The binder covered a stretch of β-strands and adjoining loops on PqqD, the pyrroloquinoline quinone biosynthesis peptide chaperone from Acidobacteriota. This surface offered a hydrophobic patch, exposed backbone and positively charged side chains. The binder was a nanobody (VHH). All structures and binding effects described here were computed, and none was measured.

Target sequence (possibly one domain of the protein): MVRARVAELTDASVPKFAAGCRWGGPTEAPVVLFPEGAIRVEGTGRVILELCDGHFSLAEIVQKLETQFILAPKGKISADVRTFLEQLHAKRIVDY

Starting nanobody: EVQLVESGGGLVQAGGSLRLSCVASGISIRGNVLAWYRQPPGNERDWVATIDDRSPMYADSVKGRFTVSRDNAKNTLYLQMNSLEPEDTATYYCWDVNRDIWGQGTLVTVSS

The predicted pose of the binder on its target:
Amino acid sequence: MVRARVAELTDASVPKFAAGCRWGGPTEAPVVLFPEGAIRVEGTGRVILELCDGHFSLAEIVQKLETQFILAPKGKISADVRTFLEQLHAKRIVDY
Amino acid sequence: EVQLVESGGGLVQAGGSLRLSCVASGISIRGNVLAWYRQPPGNERDWVATIDDRSPMYADSVKGRFTVSRDNAKNTLYLQMNSLEPEDTATYYCWDVNRDIWGQGTLVTVSS
Repeated sequence: MVRARVAELTDASVPKFAAGCRWGGPTEAPVVLFPEGAIRVEGTGRVILELCDGHFSLAEIVQKLETQFILAPKGKISADVRTFLEQLHAKRIVDY
Repeated sequence: EVQLVESGGGLVQAGGSLRLSCVASGISIRGNVLAWYRQPPGNERDWVATIDDRSPMYADSVKGRFTVSRDNAKNTLYLQMNSLEPEDTATYYCWDVNRDIWGQGTLVTVSS
């Protein structure tokens, strides 16, 4: 496979918005604008992205969410956060 | 009853210009993120442009030729299309991204 290397997401990664991306729309219905379109952000996706400011590692983001969602099955929050960030990275919305 | 209605499509020769309008009713567009998408015949919808209260964004294929704008007082989104090419032939849709509401579309045909 001859493609650009995909950055690996690890517990030490520090995710942040990629260049050219920003929040838009009313606070109660936020949207992320990026160079290839717009996406609506809901629920826990919004909470995750608000922490993607370049100051928190993946481990710290997961820990913060685990304190909010105490009833979640063990490992589920970590798996969901990783999947979400990997999808946004593929769309060039998040760097890590 | 909430709806978005596009207009201004039609047949135009390559190199020509068209101005599309998208009039919203039943909602205010103020503060919302609005977008234009287009669906070429037999293809998927492609992003064209997005506008919020700040700088608009454009797909590379239309930069320098298309301009998106809005008039909140008229509750209307616009797309000015200049230097049209046959590859711009598509049904153009407006989208209120925050409310997830699409218009019915307006057909633009660019002939050589």

Residues are numbered sequentially along each chain, not by an antibody scheme. In the starting model, the nanobody's CDR1 and CDR2 lay over target Val31 and Leu33, CDR2 also met target Arg22, and CDR3 reached target Arg40. Framework Trp47 rested on target Pro35, Glu36 and Gly37. Every mutation was made in the nanobody, and each mutant was built from and compared with the current lead, initially the starting design.

## Mutant 1

Gly31→Ser in CDR1 with Asn98→Phe in CDR3 reduced predicted binding. Gly31 had grazed target Gly25 and Pro26, while Asn98 had rested on Pro26 and hydrogen-bonded to the backbone of target Ala29. The mutant could not be placed reliably. Phenylalanine cannot form that side-chain bond, but either mutation could have been responsible.

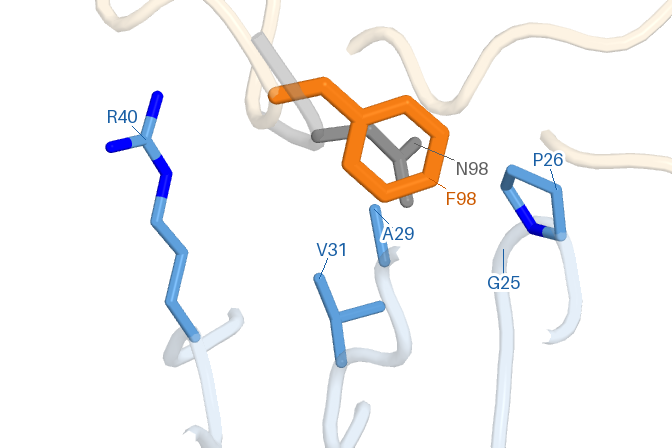
Asn98→Phe near target Pro26 and Ala29, with the old side chain in gray, the new one in orange and target residues in blue. In every panel, a dashed line is a polar contact in that particular model; a bond that most other predictions lack is treated as absent in the text.

## Mutant 2

Arg54→Lys in CDR2 with Asp100→Ser in CDR3 left predicted binding about unchanged. Lys54 kept a positive charge near target Arg22, without arginine's packing. Ser100 gave up a salt bridge to target Arg40 and hardly reached it, and binder Asn98 lost contact with target Pro26. The salt bridge was thus dispensable in this pairing, although one mutation may have offset the other. The current lead was retained.

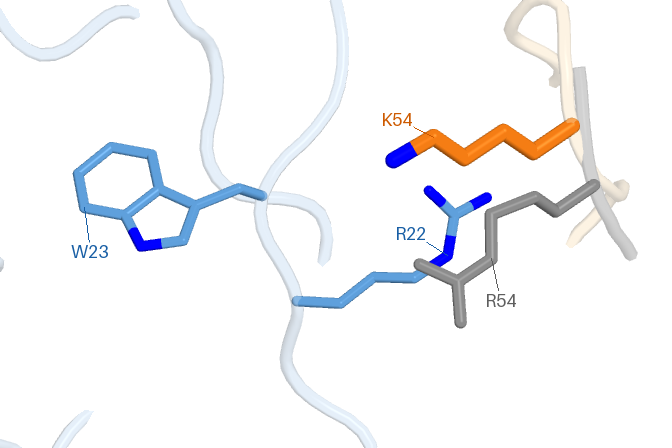
Arg54→Lys beside target Arg22 and Trp23.

## Mutant 3

Asp52→Ser in CDR2 gave a poorer predicted binder. Asp52 had formed a salt bridge with target Arg22 and packed against target Leu33. With the shorter, neutral serine, no dependable binding mode emerged, suggesting that the charge pair helped anchor CDR2.

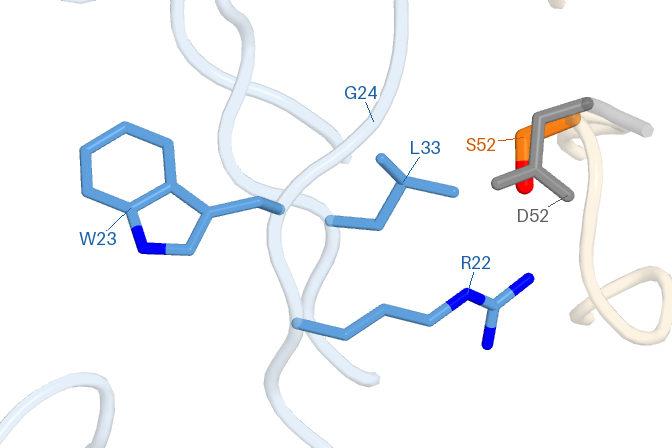
Asp52→Ser, laid onto the earlier design's pose, near target Arg22 and Leu33.

## Mutant 4

With Gly31→Arg and Val33→Asn, both in CDR1, the nanobody was predicted to bind worse. Val33 had lain against target Gly24, Val31 and Leu33, and the mutant's position was uncertain. A polar amide may have suited this greasy patch poorly, or arginine may have crowded the target's Gly25–Pro26 loop; the effects were not separated.

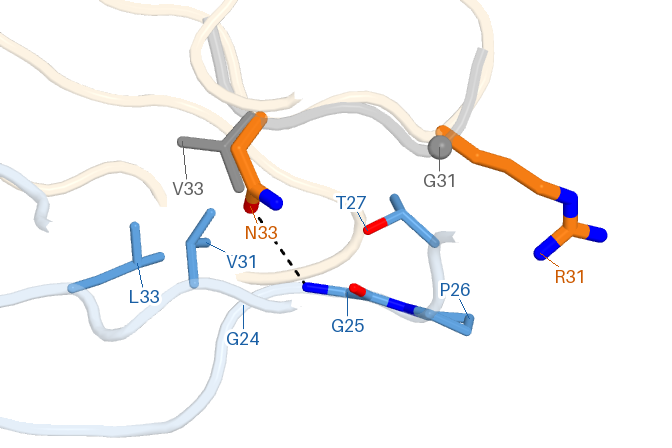
Val33→Asn and Gly31→Arg near target Gly25, Pro26, Val31 and Leu33.

## Mutant 5

Arg99→Val in CDR3 improved predicted binding. Neither residue made a persistent contact with the target, so the contacts did not explain the gain. Removing a positive charge may have helped on a surface bearing arginines. This mutant became the current lead.

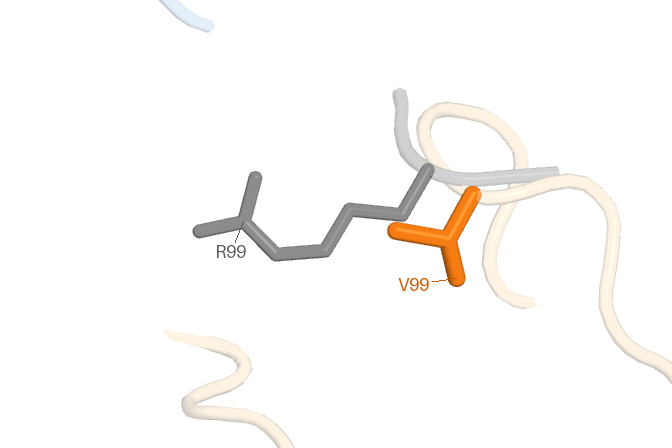
Arg99→Val, with no target residue close enough to be drawn.

## Mutant 6

Asp100→Leu was predicted to be damaging. Aspartate had both packed against target Arg40 and paired with its charge, whereas the leucine mutant had no well-defined placement. Since serine had been tolerated in mutant 2, the larger, nonpolar side chain may have mattered as well as the missing charge.

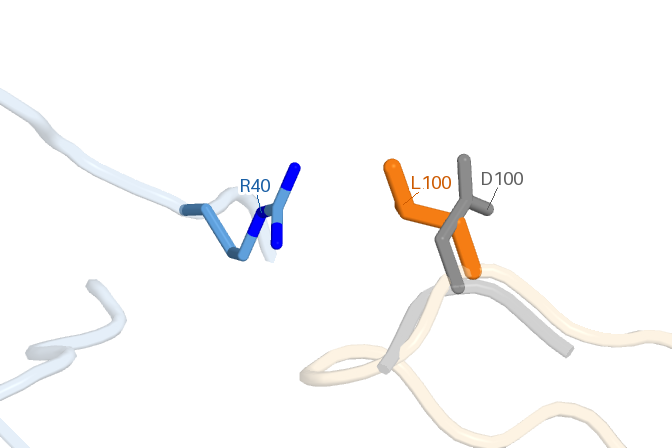
Asp100→Leu beside target Arg40.

## Mutant 7

Predicted affinity increased with Ser55→Gly in CDR2. The hydrogen bond from this position to target Arg22 used the binder's backbone and survived removal of the side chain. Binder Asp52 also gained a hydrogen bond to the backbone of target Gly25. Glycine's conformational freedom may have let the loop settle more favorably, and the mutation was carried forward.

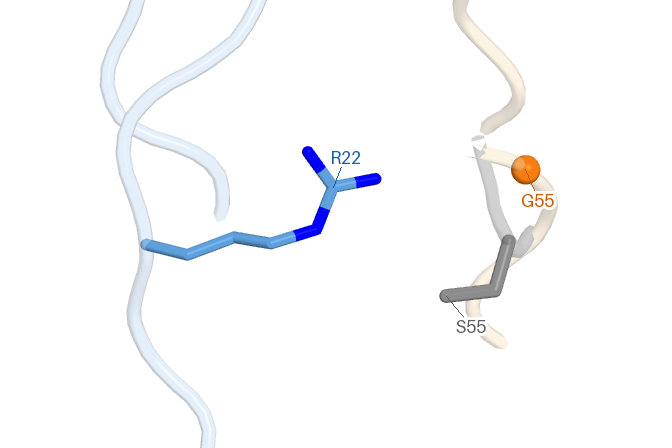
Ser55→Gly beside target Arg22.

## Mutant 8

Predicted affinity decreased with Asp100→Asn. The amide still lay against target Arg40 but formed no salt bridge. Binder Val33 gained packing on target Gly24, and binder Asn98 a backbone hydrogen bond to Arg40. However, binder Asp52 and Arg54 lost hydrogen bonds to the backbone of target Gly25 and Trp23, respectively. Charge seemed useful in a side chain of this size, though the CDR2 losses may have contributed.

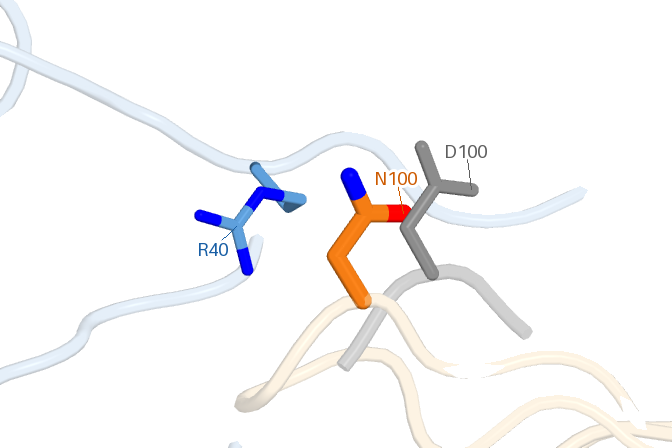
Asp100→Asn beside target Arg40.

## Mutant 9

Val33→Ala was predicted to be tolerated, with little change either way. Valine had packed against target Val31 and Leu33, whereas alanine only brushed them and Gly25. Binder Asn98 gained a backbone hydrogen bond to target Arg40, perhaps in compensation. Valine's extra bulk appeared unnecessary, but the current lead stayed in place.

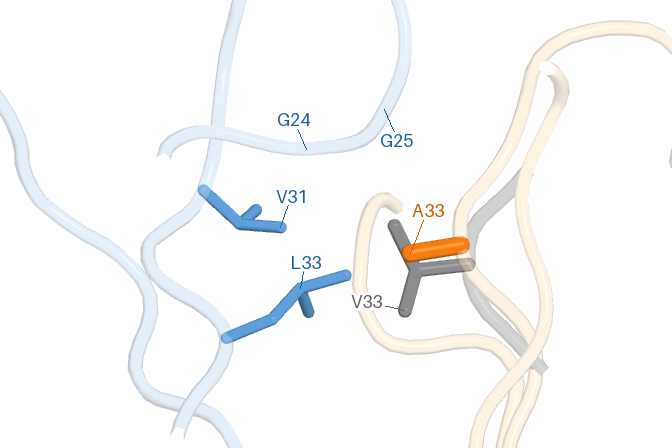
Val33→Ala facing target Gly25, Val31 and Leu33.

## Mutant 10

The Asn98→Ile mutant was predicted to bind worse. Isoleucine touched target Ala29 but lacked asparagine's hydrogen bond to its backbone and the packing on target Pro26. Binder Val33 and Val97 also lost their packing on target Leu33 and Val31, respectively. A bulkier, nonpolar residue here may have displaced its neighbors from the hydrophobic patch.

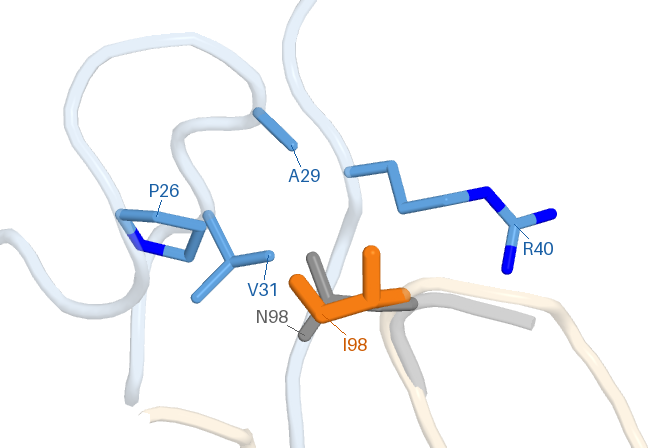
Asn98→Ile near target Pro26, Ala29 and Val31.

## Mutant 11

Met57→Ser in CDR2 greatly reduced predicted binding. Methionine had covered target Leu33 and Phe34, and without it the complex could not be modelled with confidence. Serine was probably too short and polar to replace a long, flexible side chain on this hydrophobic surface.

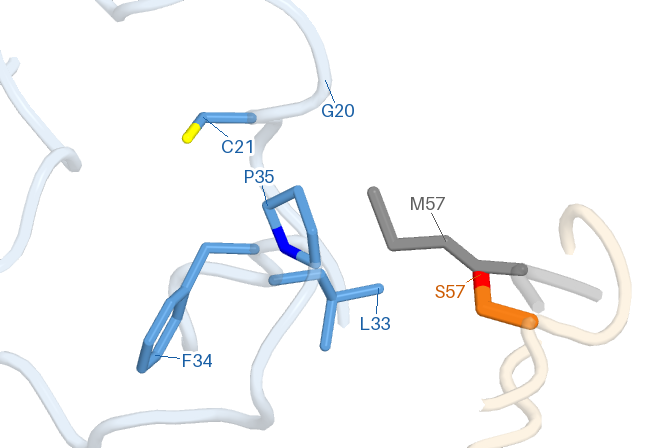
Met57→Ser near target Leu33, Phe34 and Pro35.

## Mutant 12

Val33→Ala combined with Asn98→Thr gave a better predicted binder. Ala33 again made only light contact. Thr98 kept the packing on target Pro26, lost the bond to Ala29 and hydrogen-bonded through its backbone to target Arg40. Binder Tyr37 gained a hydrogen bond to the backbone of target Ala38, and binder Trp95 packed on that residue.

Ala33 alone had been neutral and had already brought the backbone bond to Arg40. The comparison therefore pointed to threonine, at least alongside Ala33, perhaps because its compact shape allowed a closer fit. Both mutations entered the current lead.

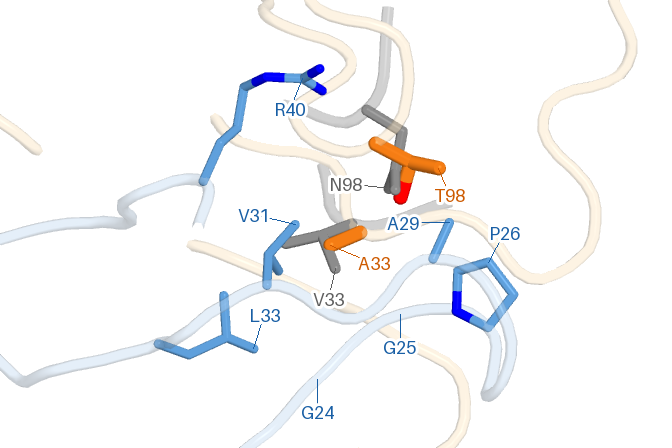
Asn98→Thr and Val33→Ala near target Pro26, Val31, Leu33 and Arg40.

## Mutant 13

Asp52→Asn was predicted to be severely damaging. Aspartate had paired with target Arg22, hydrogen-bonded to the Gly25 backbone and packed on Leu33; the mutant found no convincing orientation. Asparagine preserves the size but removes the charge, so this result, together with mutant 3, implicated the carboxylate itself.

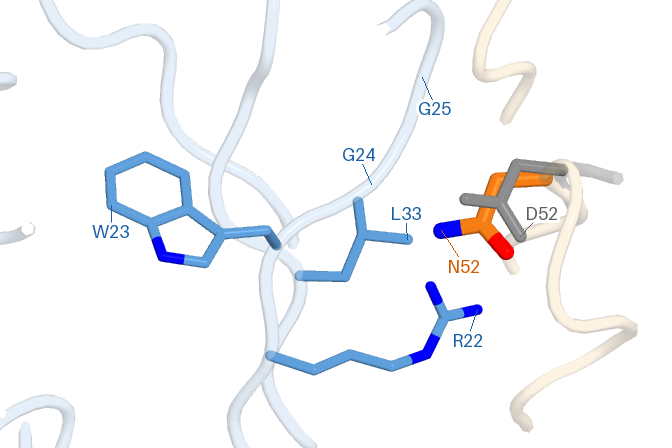
Asp52→Asn, laid onto the earlier design's pose, near target Arg22, Gly25 and Leu33.

## Mutant 14

Ile29→Leu in CDR1 with Pro56→Thr in CDR2 was predicted to be advantageous. Neither position contacted the target consistently, before or after. Binder Met57 exchanged its packing on target Pro35 for packing on Arg22. An indirect change in loop shape was plausible, but neither mutation could be credited individually. Both were kept.

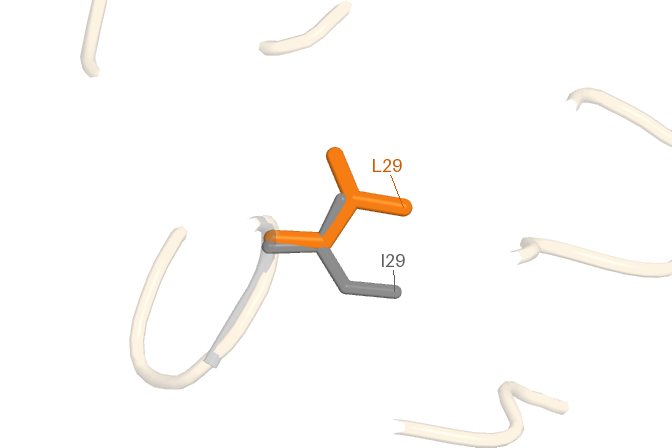
Ile29→Leu, with no target residue near enough to be drawn.

## Mutant 15

Gly31→Ile with Thr98→Glu produced a much poorer predicted binder. Both original residues had sat by the target's Gly25–Pro26 loop, and Thr98 had also bonded through its backbone to target Arg40. No trustworthy complex was obtained. Enlarging both side chains may have crowded the loop, although their individual roles were unresolved.

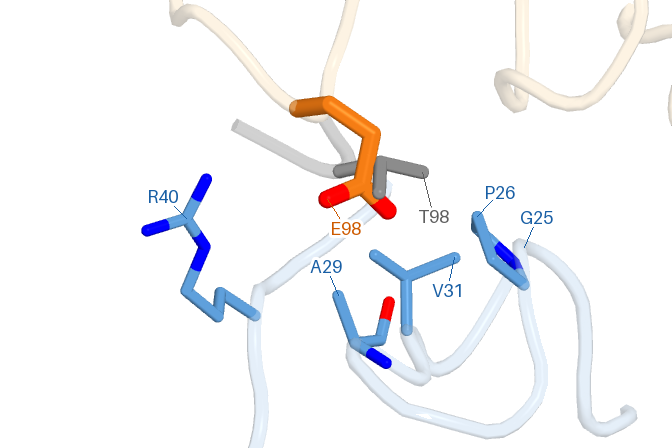
Thr98→Glu near target Pro26, Ala29 and Arg40.

## Mutant 16

With Gly55→Tyr, predicted affinity fell sharply. In the current lead, glycine made only slight contact with target Arg22, and the tyrosine mutant could not be positioned with any certainty. As glycine had also outperformed serine, this turn probably favored minimal bulk or a backbone conformation most accessible to glycine.

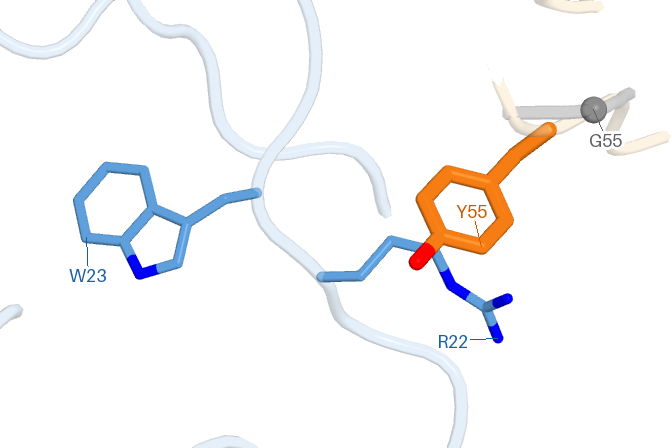
Gly55→Tyr near target Arg22 and Trp23.

## Mutant 17

The mutant carrying Arg54→Asp and Thr98→Tyr was predicted to bind far worse. Arg54 had been close to the like charge of target Arg22, so aspartate might have seemed complementary, yet no reliable arrangement resulted. Tyrosine may have been too large for threonine's place against target Pro26. The effect of the charge reversal alone remained unknown.

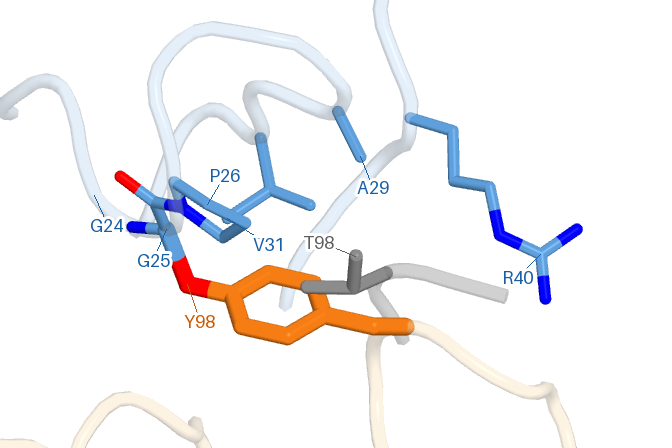
Thr98→Tyr near target Gly25, Pro26 and Arg40.

## Mutant 18

Predicted binding was greatly reduced by Asp100→Glu. Glutamate kept the negative charge and still packed on target Arg40, but the salt bridge was lost. Binder Val97 gained contact with target Ile39, while binder Tyr37 and Trp95 lost their interactions with target Ala38, and binder Met57 its packing on target Arg22. The extra methylene probably misplaced the carboxylate and shifted the wider interface.

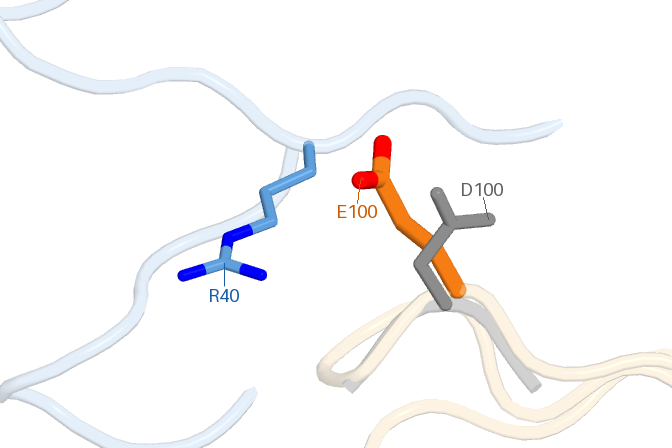
Asp100→Glu beside target Arg40.

## Final design and target preferences

Mutant 14 was the best design overall, carrying Ile29→Leu, Val33→Ala, Ser55→Gly, Pro56→Thr, Asn98→Thr and Arg99→Val. It was predicted to bind far better than the starting nanobody, with moderate confidence in the modelled interface.

Final nanobody: EVQLVESGGGLVQAGGSLRLSCVASGISLRGNALAWYRQPPGNERDWVATIDDRGTMYADSVKGRFTVSRDNAKNTLYLQMNSLEPEDTATYYCWDVTVDIWGQGTLVTVSS

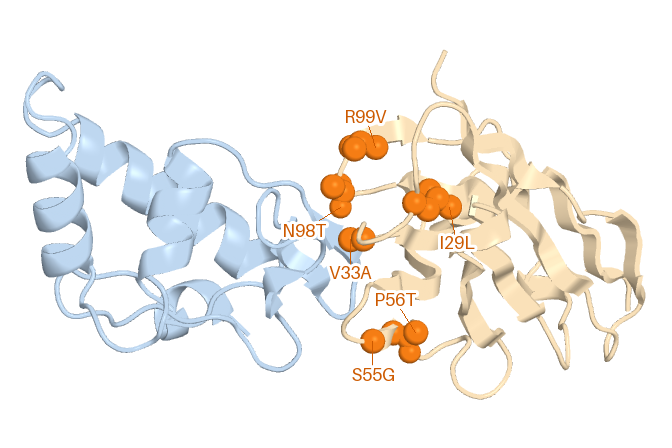
The final complex, with the target in pale blue, the binder in pale orange and side chains that differ from the start as orange spheres.

The predictions favored a binder that met each of the two target arginines with an aspartate. Binder Asp52, opposite Arg22, accepted neither neutral replacement. Binder Asp100, opposite Arg40, was preferred to leucine, asparagine and even glutamate, although serine was tolerated alongside Lys54. On the hydrophobic patch, the predictions favored a long nonpolar side chain, binder Met57, over target Leu33 and Phe34. Binder Tyr37, Trp47, Thr50, Trp95 and Val97 supplied further contacts but were never varied.

Elsewhere, small residues were favored: glycine at binder position 55, and a compact polar threonine at 98 paired with alanine at 33. Positions without direct contact also affected predicted binding, as Val99 and the Leu29/Thr56 pair showed. The predictions argued against neutralizing Asp52, lengthening Asp100, replacing Met57 with a small polar residue, or adding bulk at 55 or 98. Replacing binder Gly31 also fared poorly each time, but was only ever tested together with another mutation.